# Mutations at an antibody interface with a TfoX C-terminal domain-containing protein

Target, a TfoX C-terminal domain-containing protein: MNSKRKLPTLSKRRKTLLNSPKNSGTEKFLSELSDLPNVGKVLERNLRQAGIETPEQLKRAGAKEAFLRIRLHADPDACLHMLYGIQGAIDGVPDKLLPDDIRQQLKAFYKTL

Starting antibody Fv, with heavy chain (HC) and light chain (LC) each numbered sequentially: VH: QVQLVQSGAEVKKPGASVKVSCKASGYSFTSFPINWMRQAPGQGLEWMGWINPFSGKTTYADKFQGRVTFTLDTSISTAYMELSRLRSDDTAVYYCARGALDRRLQFLFIGIWGQGTLVTVSS VL: DVVMTQSPLSLPVTLGQPASISCRSSQSLLFFKGIQVLHWYLQKPGQSPQLLIYLASNRASGVPDRFSGSGSGTDFTLKISRVEAEDVGVYYCMQGLHFPRTFGQGTKLEIK

Folding the sequences together gives this model.
């Protein structure tokens, strides 16, 4: 849920990033894992410990592979909710808003582990 | 440069406990898991388990479950392994080791080992 | 537990000659995208183990190119194209895909 929050300091930080006028700088506002939905401190650290440091690397791996890397390298007890969070981060949506068919596919995958 | 420096050799009697330290330097201590292995004299390597310094979560090999405890002191970048109810067949060199990352393959593997700590259990 | 079986366990080799060590796992070590989670370590006399090959075929930093690794699934091989005196020690394979992590028994390489 949400966020209504419009923090005053937040807009100042975004303004600083947006003032990098080099042509290659615009896409870099989404270059941090923490910029993705569902990615808080715990998930970000799990992804980095699993060798996934950027949103592009996460998209390339996909949610199932990233999840298994986390269980292998960072948290063998990682649960289904984390898998949903990773898929939402890739798709740009909060985990609770994932389509039901995607949830069912991820749950079926999880049960094979 | 990344280093893991372990505490010195120990001699213990059966039934006692031992606590081996592993001090990390040259990297962010919470970024990589610490694995523990042992090697009995003239024998091969055996994985005992690992600890994630960020979360404190541990995984122990079933053989050691109930006798081994991994702990941390993050303020001094140090991991500990304590083995209780020692038996003579616990005589071994104990190693800590840290993961290393290949950025192209985005995969972690055990790369950096401490120098080892000999624990001798005898009456 | 995944059993890792090395062959041979003792490997006397003449200097300058090739050497080959086999490692078999009781379960597949294949991960996504063809990654084989099998590593090779050398323990020289009196030293801690050091990484030689990771993920079946990748040489660790500083490891000479006379060392190579290959294999997939359950069968893996470490080769030394020309053995040098500094290669003496015990070679271990280790699987990193399954818990608990497990090592092979070791192959002692010595110069005859």
């Amino acid at each position: 849920m949400n966020s209504k929050r419009k923090l005053p300091t937040l807009s100042k930080r975004r303004k600083t990033l947006l003032n990098s006028p080099k042509n290659s700088g615009t896409e870099k506002f989404l270059s941090e894992l923490s910029d993705l939905p569902n990615v808080g401190k715990v998930l970000e650290r799990n992804l980095r410990q699993a060798g996934i440091e950027t949103p592009e690397q996460l998209k390339r791996a996909g949610a199932k592979e990233a999840f298994l890397r986390i269980r292998l390298h960072a948290d063998p007890d990682a649960c289904l909710h984390m898998l949903y969070g990773i898929q939402g981060a890739i798709d740009g949506v909060p985990d609770k808003l994932l389509p039901d068919d995607i949830r069912q596919q991820l749950k079926a995958f999880y049960k094979t582990l | 440069q990344v280093q893991l420096v372990q505490s010195g050799a120990e001699v213990k009697k059966p039934g006692a406990s031992v606590k081996v330290s592993c001090k990390a330097s040259g990297y962010s201590f919470t970024s990589f898991p610490i694995n523990w292995m042992r090697q009995a004299p003239g024998q091969g390597l055996e994985w005992m388990g690992w600890i994630n310094p960020f979360s404190g979560k541990t995984t122990y090999a079933d053989k050691f479950q109930g006798r081994v405890t991994f702990t941390l002191d993050t303020s001094i970048s140090t991991a500990y392994m304590e083995l209780s109810r020692l038996r003579s067949d616990d005589t071994a060199v104990y190693y800590c080791a840290r993961g290393a990352l290949d950025r192209r393959l985005q995969f972690l593997f055990i790369g950096i080992w401490g120098q080892g700590t000999l624990v001798t259990v005898s009456s | 537990d995944v059993v890792m079986t090395q062959s041979p366990l003792s490997l006397p080799v003449t200097l300058g000659q090739p050497a080959s060590i086999s490692c078999r796992s009781s379960q597949s070590l294949l991960f996504f995208k063809g990654i084989q989670v099998l590593h090779w370590y050398l323990q020289k006399p009196g030293q801690s183990p050091q990484l030689l090959i990771y993920l079946a075929s990748n040489r660790a930093s500083g490891v000479p190119d006379r060392f190579s690794g290959s294999g997939s699934g359950t069968d893996f091989t470490l080769k030394i194209s020309r053995v040098e005196a500094e290669d003496v020690g015990v070679y271990y394979c280790m699987q990193g895909l399954h818990f608990p992590r497990t090592f092979g028994q070791g192959t002692k390489l010595e110069i005859k």

All structures and effects on binding described here were predicted by computation, and none was measured.

## CDR-H3, CDR-H2 and CDR-L3

Trial 1 changed R to H at HC position 103 in CDR-H3, where arginine formed a salt bridge with target E53. The variant ranked far worse than the parent, the best design so far, and could not be placed reliably on the target. Histidine is shorter and mostly neutral, so it probably could not maintain the charge pairing.

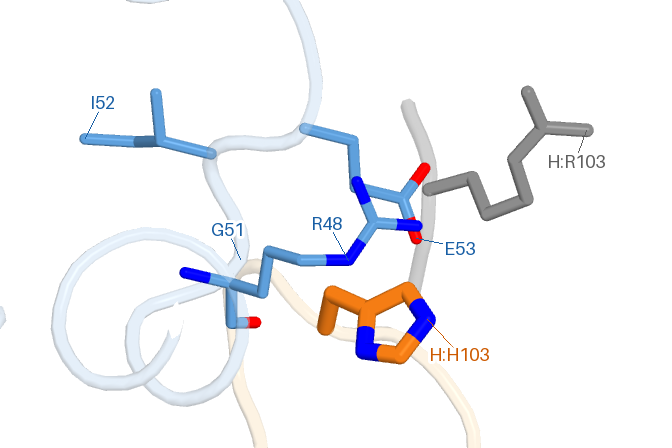
R to H at HC position 103, overlaid on the parent's pose, with the old side chain gray, the new one orange and target R48, G51, I52 and E53 blue. Only one of the repeated predictions is pictured each time, with dashes for its possible hydrogen bonds; the description keeps to bonds found in a majority of the models.

Trial 2 combined N to F at HC position 52, L to N at HC position 101 and R to G at LC position 101. HC N52 hydrogen-bonded to target Q49 and the A74 backbone, HC L101 lay against target G51, and LC R101 hydrogen-bonded to the target L72 backbone. This design scored far below the parent, with an uncertain binding mode. Lost hydrogen bonds were a plausible cause, although no mutation was tested alone.

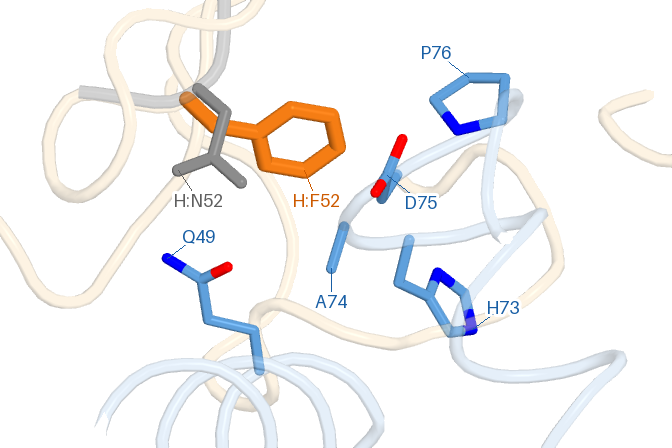
N to F at HC position 52, overlaid on the parent's pose near target Q49 and A74.

In trial 3, the mutation was L to I at LC position 97, a CDR-L3 residue that touched target L72. The ranking hardly moved, and the parent was kept. Isoleucine preserved the contact, as might be expected from its similar size and hydrophobicity.

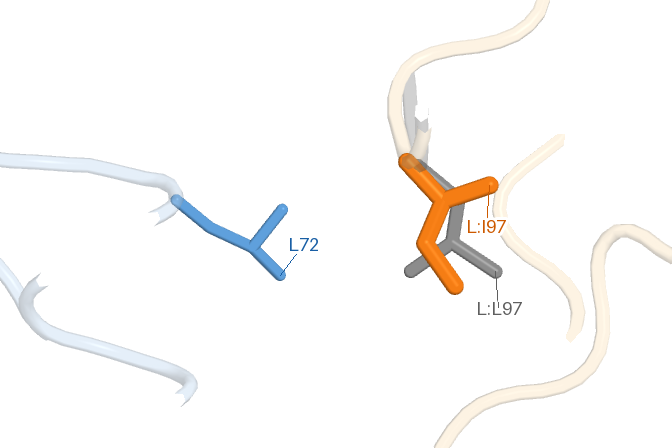
L to I at LC position 97, beside target L72.

Trial 4 altered the HC with R to K at position 103, F to A at position 107 and L to K at position 108. The arginine paired with target E53, the phenylalanine covered target L72 and H73, and the leucine also met target H73. The result ranked far worse and gave no dependable complex. Removing a ring and introducing a charge beside target H73 may both have hurt, as may shortening the salt-bridge partner.

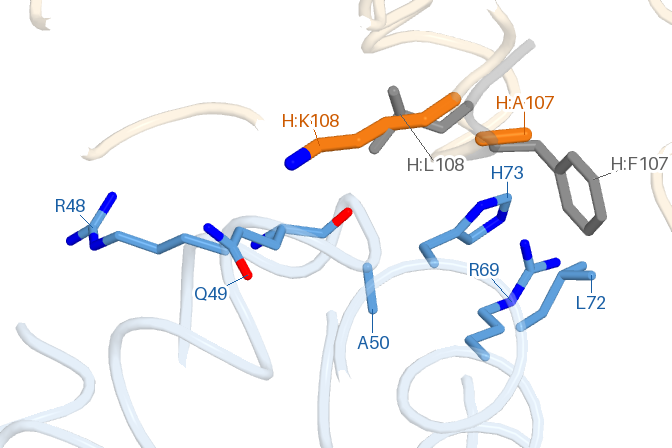
L to K at HC position 108 and F to A at HC position 107, with target Q49, R69, L72 and H73.

Trial 5 changed W to V at HC position 50 in CDR-H2, where tryptophan rested against target H73, A74 and P76. It scored far below the parent, and its contacts could not be assigned. Valine was probably too small to replace the broad indole surface.

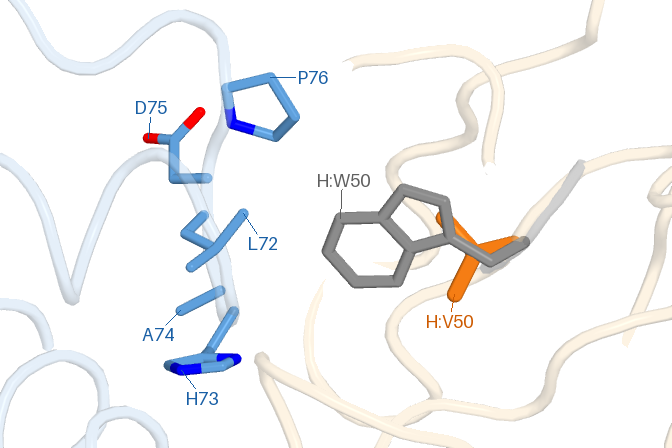
W to V at HC position 50, overlaid on the parent's pose near target H73, A74 and P76.

Trial 6 returned to the contact with target L72, changing L to P at LC position 97. The variant ranked about level with the parent and was not carried forward. Proline only grazed target L72, while HC T59 gained a contact with target P76. Either the leucine contributed little or the new contact offset its loss.

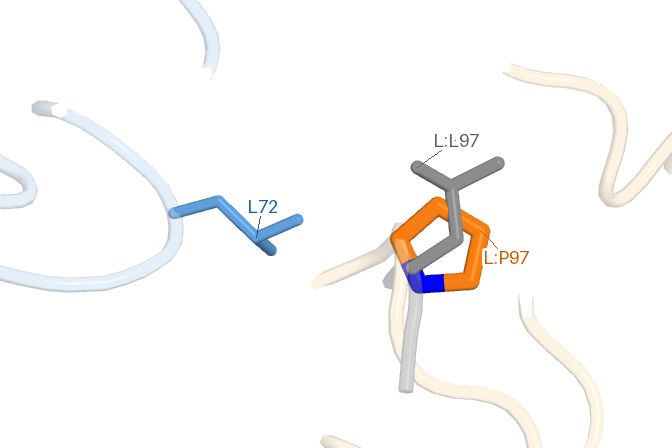
L to P at LC position 97, beside target L72.

## CDR-H1, CDR-H2 and accompanying sites

Trial 7 combined S to G at HC position 31, F to Q at HC position 54 and I to Q at LC position 35. HC S31 lightly touched target R45 and Q49, HC F54 lay against target R45, and LC I35 brushed target R69. The combination ranked far worse, with no reliable placement. The phenylalanine had the most substantial contact to lose, but the effects could not be separated.

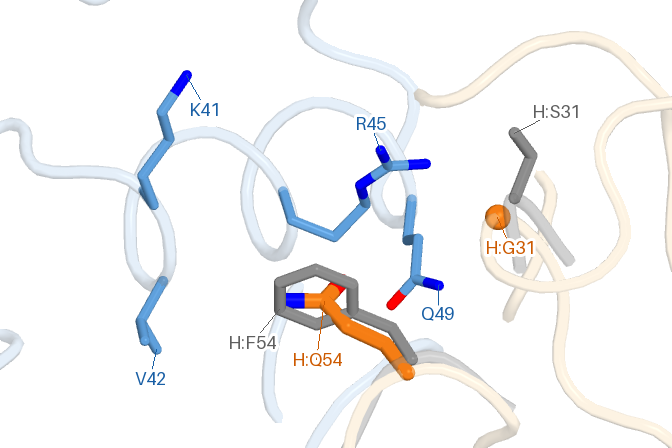
F to Q at HC position 54 and S to G at HC position 31, overlaid on the parent's pose near target V42, R45 and Q49.

Trial 8 changed only F to S at HC position 54, the ring beside target R45. This too scored far below the parent and left the binding mode unresolved. An aromatic face can stack against arginine, and presumably neither serine nor glutamine offered an equivalent surface.

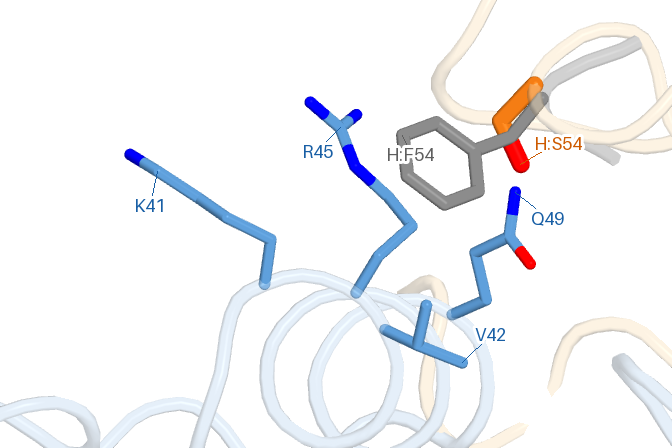
F to S at HC position 54, overlaid on the parent's pose near target V42 and R45.

Trial 9 introduced S to R at HC position 31, L to F at HC position 108 and F to K at LC position 31. The serine sat near target R45 and Q49, the leucine met target H73, and the CDR-L1 phenylalanine contacted target E65, L68 and R69. The design ranked far worse, and no trustworthy complex emerged. Repulsion from target R45, crowding at target H73 and lost LC packing were all possible causes.

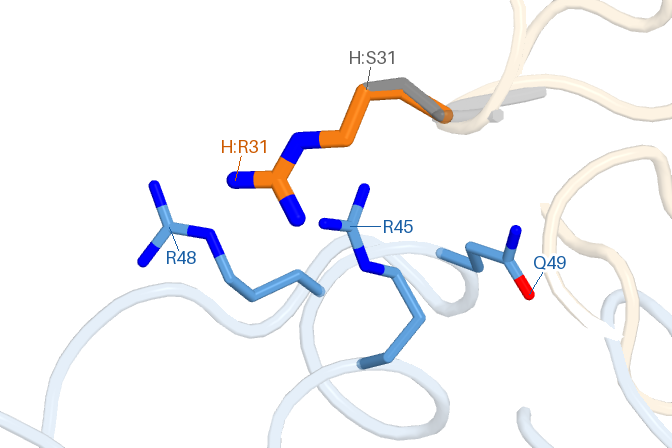
S to R at HC position 31, overlaid on the parent's pose near target R45, R48 and Q49.

Trial 10 brought together P to G at HC position 33, N to W at HC position 52 and F to W at LC position 99. The proline grazed target H73, the asparagine hydrogen-bonded to target Q49 and A74, and the phenylalanine touched target L72 and P76. The variant scored far below the parent, with uncertain placement. As in trial 2, a bulky ring may have been a poor substitute for HC N52, though the accompanying mutations clouded that inference.

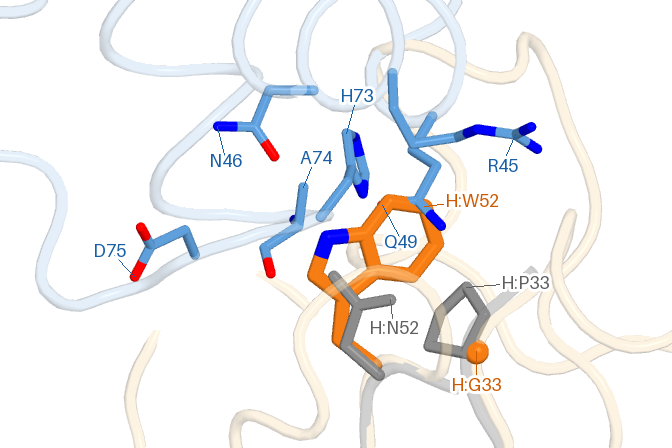
N to W at HC position 52 and P to G at HC position 33, overlaid on the parent's pose near target Q49, H73 and A74.

## CDR-H3, with CDR-H1 and CDR-L1

Trial 11 changed R to F at HC position 103, the partner of target E53. It ranked far worse and yielded no reliable contacts. Together with the histidine variant, this suggested that the site needed a long, positively charged side chain.

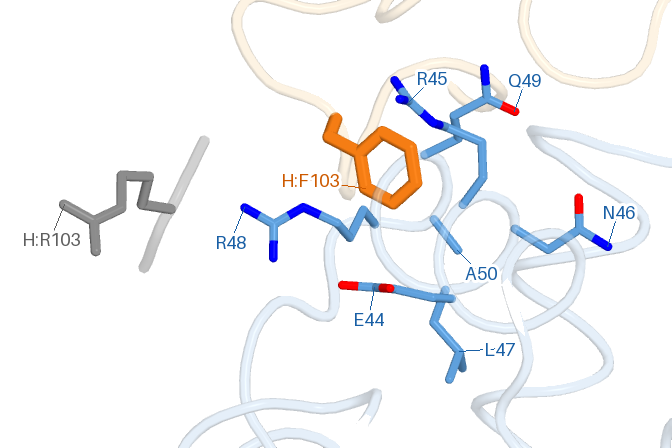
R to F at HC position 103, overlaid on the parent's pose, with target residues E44 to A50.

In trial 12, the mutation was L to N at HC position 108, where leucine lay against target H73. The variant ranked far better and became the parent. Asparagine kept that contact and added a hydrogen bond to the target Q49 backbone. Elsewhere, HC F54 gained contact with target V42, and HC Q106 lost its hydrogen bond to the target G51 backbone. A compact amide probably suited this site because it could satisfy a backbone polar group that leucine could not.

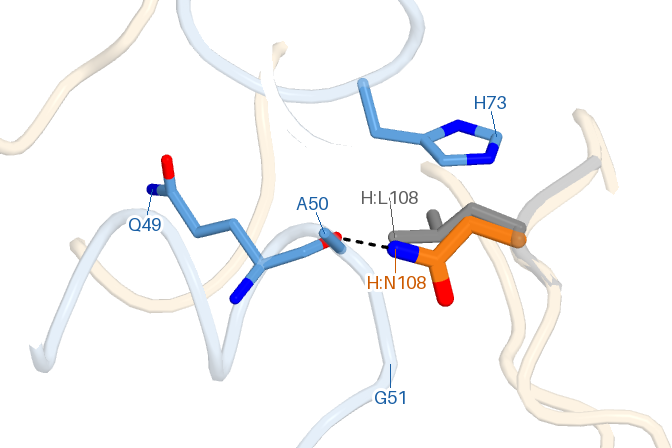
L to N at HC position 108, with target Q49, A50, G51 and H73.

Trial 13 changed Q to L at HC position 106. The glutamine touched target Q57, and its backbone hydrogen-bonded to target R69. The design scored below the parent. Leucine kept both interactions and also reached target G51, but HC F54 lost target V42. That loss, or the removal of a polar group beside target Q57, may have outweighed the added packing.

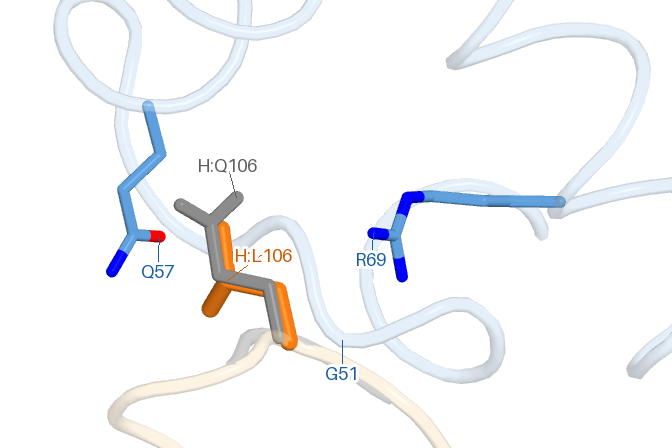
Q to L at HC position 106, with the parent overlaid on the variant's pose near target G51, Q57 and R69.

Trial 14 changed Q to P at HC position 106, again at the contact with target Q57 and R69. Proline ranked far worse, leaving no dependable model of the complex. It lacks a backbone NH and restricts loop geometry, either of which could have disrupted the backbone hydrogen bond.

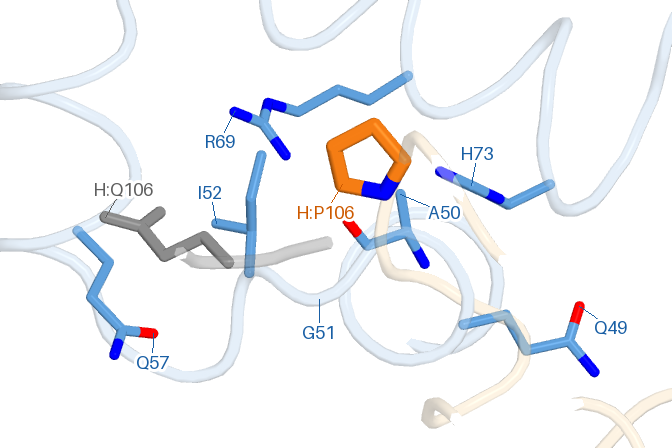
Q to P at HC position 106, overlaid on the parent's pose near target G51, Q57 and R69.

Trial 15 combined S to D at HC position 31, L to I at HC position 105 and K to N at LC position 33. In this parent, HC S31 hydrogen-bonded to target R45, and HC L105 brushed target R69. LC K33 formed a salt bridge with target E65 and a hydrogen bond to the target R60 backbone. The design scored above the parent, and all three mutations were carried forward.

HC D31 now formed a salt bridge with target R45, while HC I105 had no persistent contact. LC N33 hydrogen-bonded to target E65 and packed against it. Nearby, LC F32 gained target K64 and LC F31 lost target E65. The new charge pair was a plausible benefit, but no single mutation could be credited.

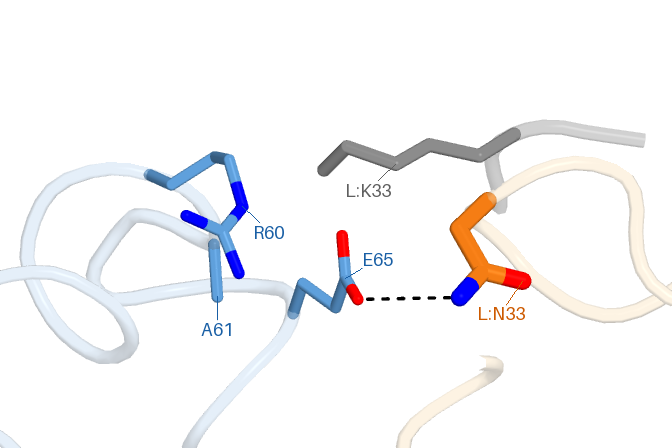
K to N at LC position 33, with target R60, A61 and E65.

Trial 16 repeated Q to L at HC position 106 in the new parent, where glutamine still met target Q57 and R69. This time it ranked far worse. Leucine retained both interactions, so the contacts did not explain the drop.

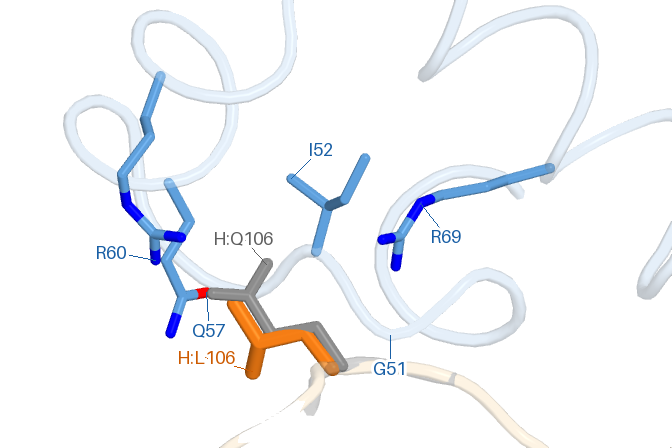
Q to L at HC position 106, with target Q57, R60 and R69.

Trial 17 changed G to F at HC position 99, a CDR-H3 residue with no persistent target contact. The variant ranked better and replaced the parent. The ring settled against target H73, and HC N108 gained a hydrogen bond to target H73 and contact with target A50. HC F107 exchanged its contact with target L72 for one with target R69. The phenylalanine probably filled unused space and helped organize the neighboring loop residues.

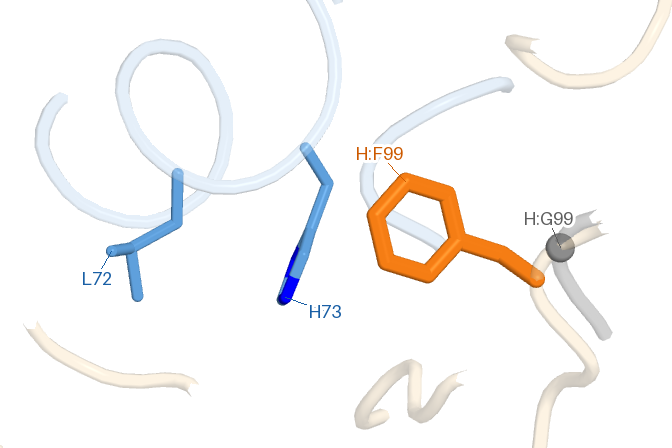
G to F at HC position 99, with target L72 and H73.

## The whole interface

The best design came from trial 17 and ranked far better than the start. It carried the new residues HC D31, F99, I105 and N108, and LC N33, and its interface was predicted with confidence.

Final sequence: VH: QVQLVQSGAEVKKPGASVKVSCKASGYSFTDFPINWMRQAPGQGLEWMGWINPFSGKTTYADKFQGRVTFTLDTSISTAYMELSRLRSDDTAVYYCARFALDRRIQFNFIGIWGQGTLVTVSS VL: DVVMTQSPLSLPVTLGQPASISCRSSQSLLFFNGIQVLHWYLQKPGQSPQLLIYLASNRASGVPDRFSGSGSGTDFTLKISRVEAEDVGVYYCMQGLHFPRTFGQGTKLEIK

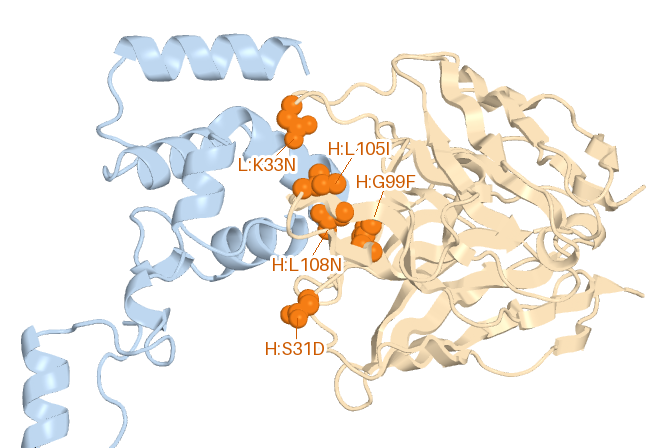
The final complex, with the target pale blue, the binder pale orange and side chains that differ from the start as orange spheres.

The predictions favored aromatic packing combined with compact hydrogen-bonding groups around target Q49 and H73. HC W50, F99 and F107 supplied the rings, and HC N52 and N108 the amides. Single mutations supported HC W50, F99 and N108, whereas the evidence for the other two came from combinations.

Charged target residues appeared to favor complementary partners: HC R103 for target E53, and the HC F54 ring, possibly helped by HC D31, for target R45. In the final model, HC K57 also paired with target D75 and D77, and LC F31, F32 and N33 covered the target helix around E65, although their individual contributions were not isolated. LC position 97 tolerated isoleucine or proline without gain.

The predictions disfavored shrinking the rings at HC positions 50 and 54, removing the positive charge at HC position 103, and replacing HC Q106 with leucine or proline. Less certainly, they also disfavored bulky aromatics at HC position 52.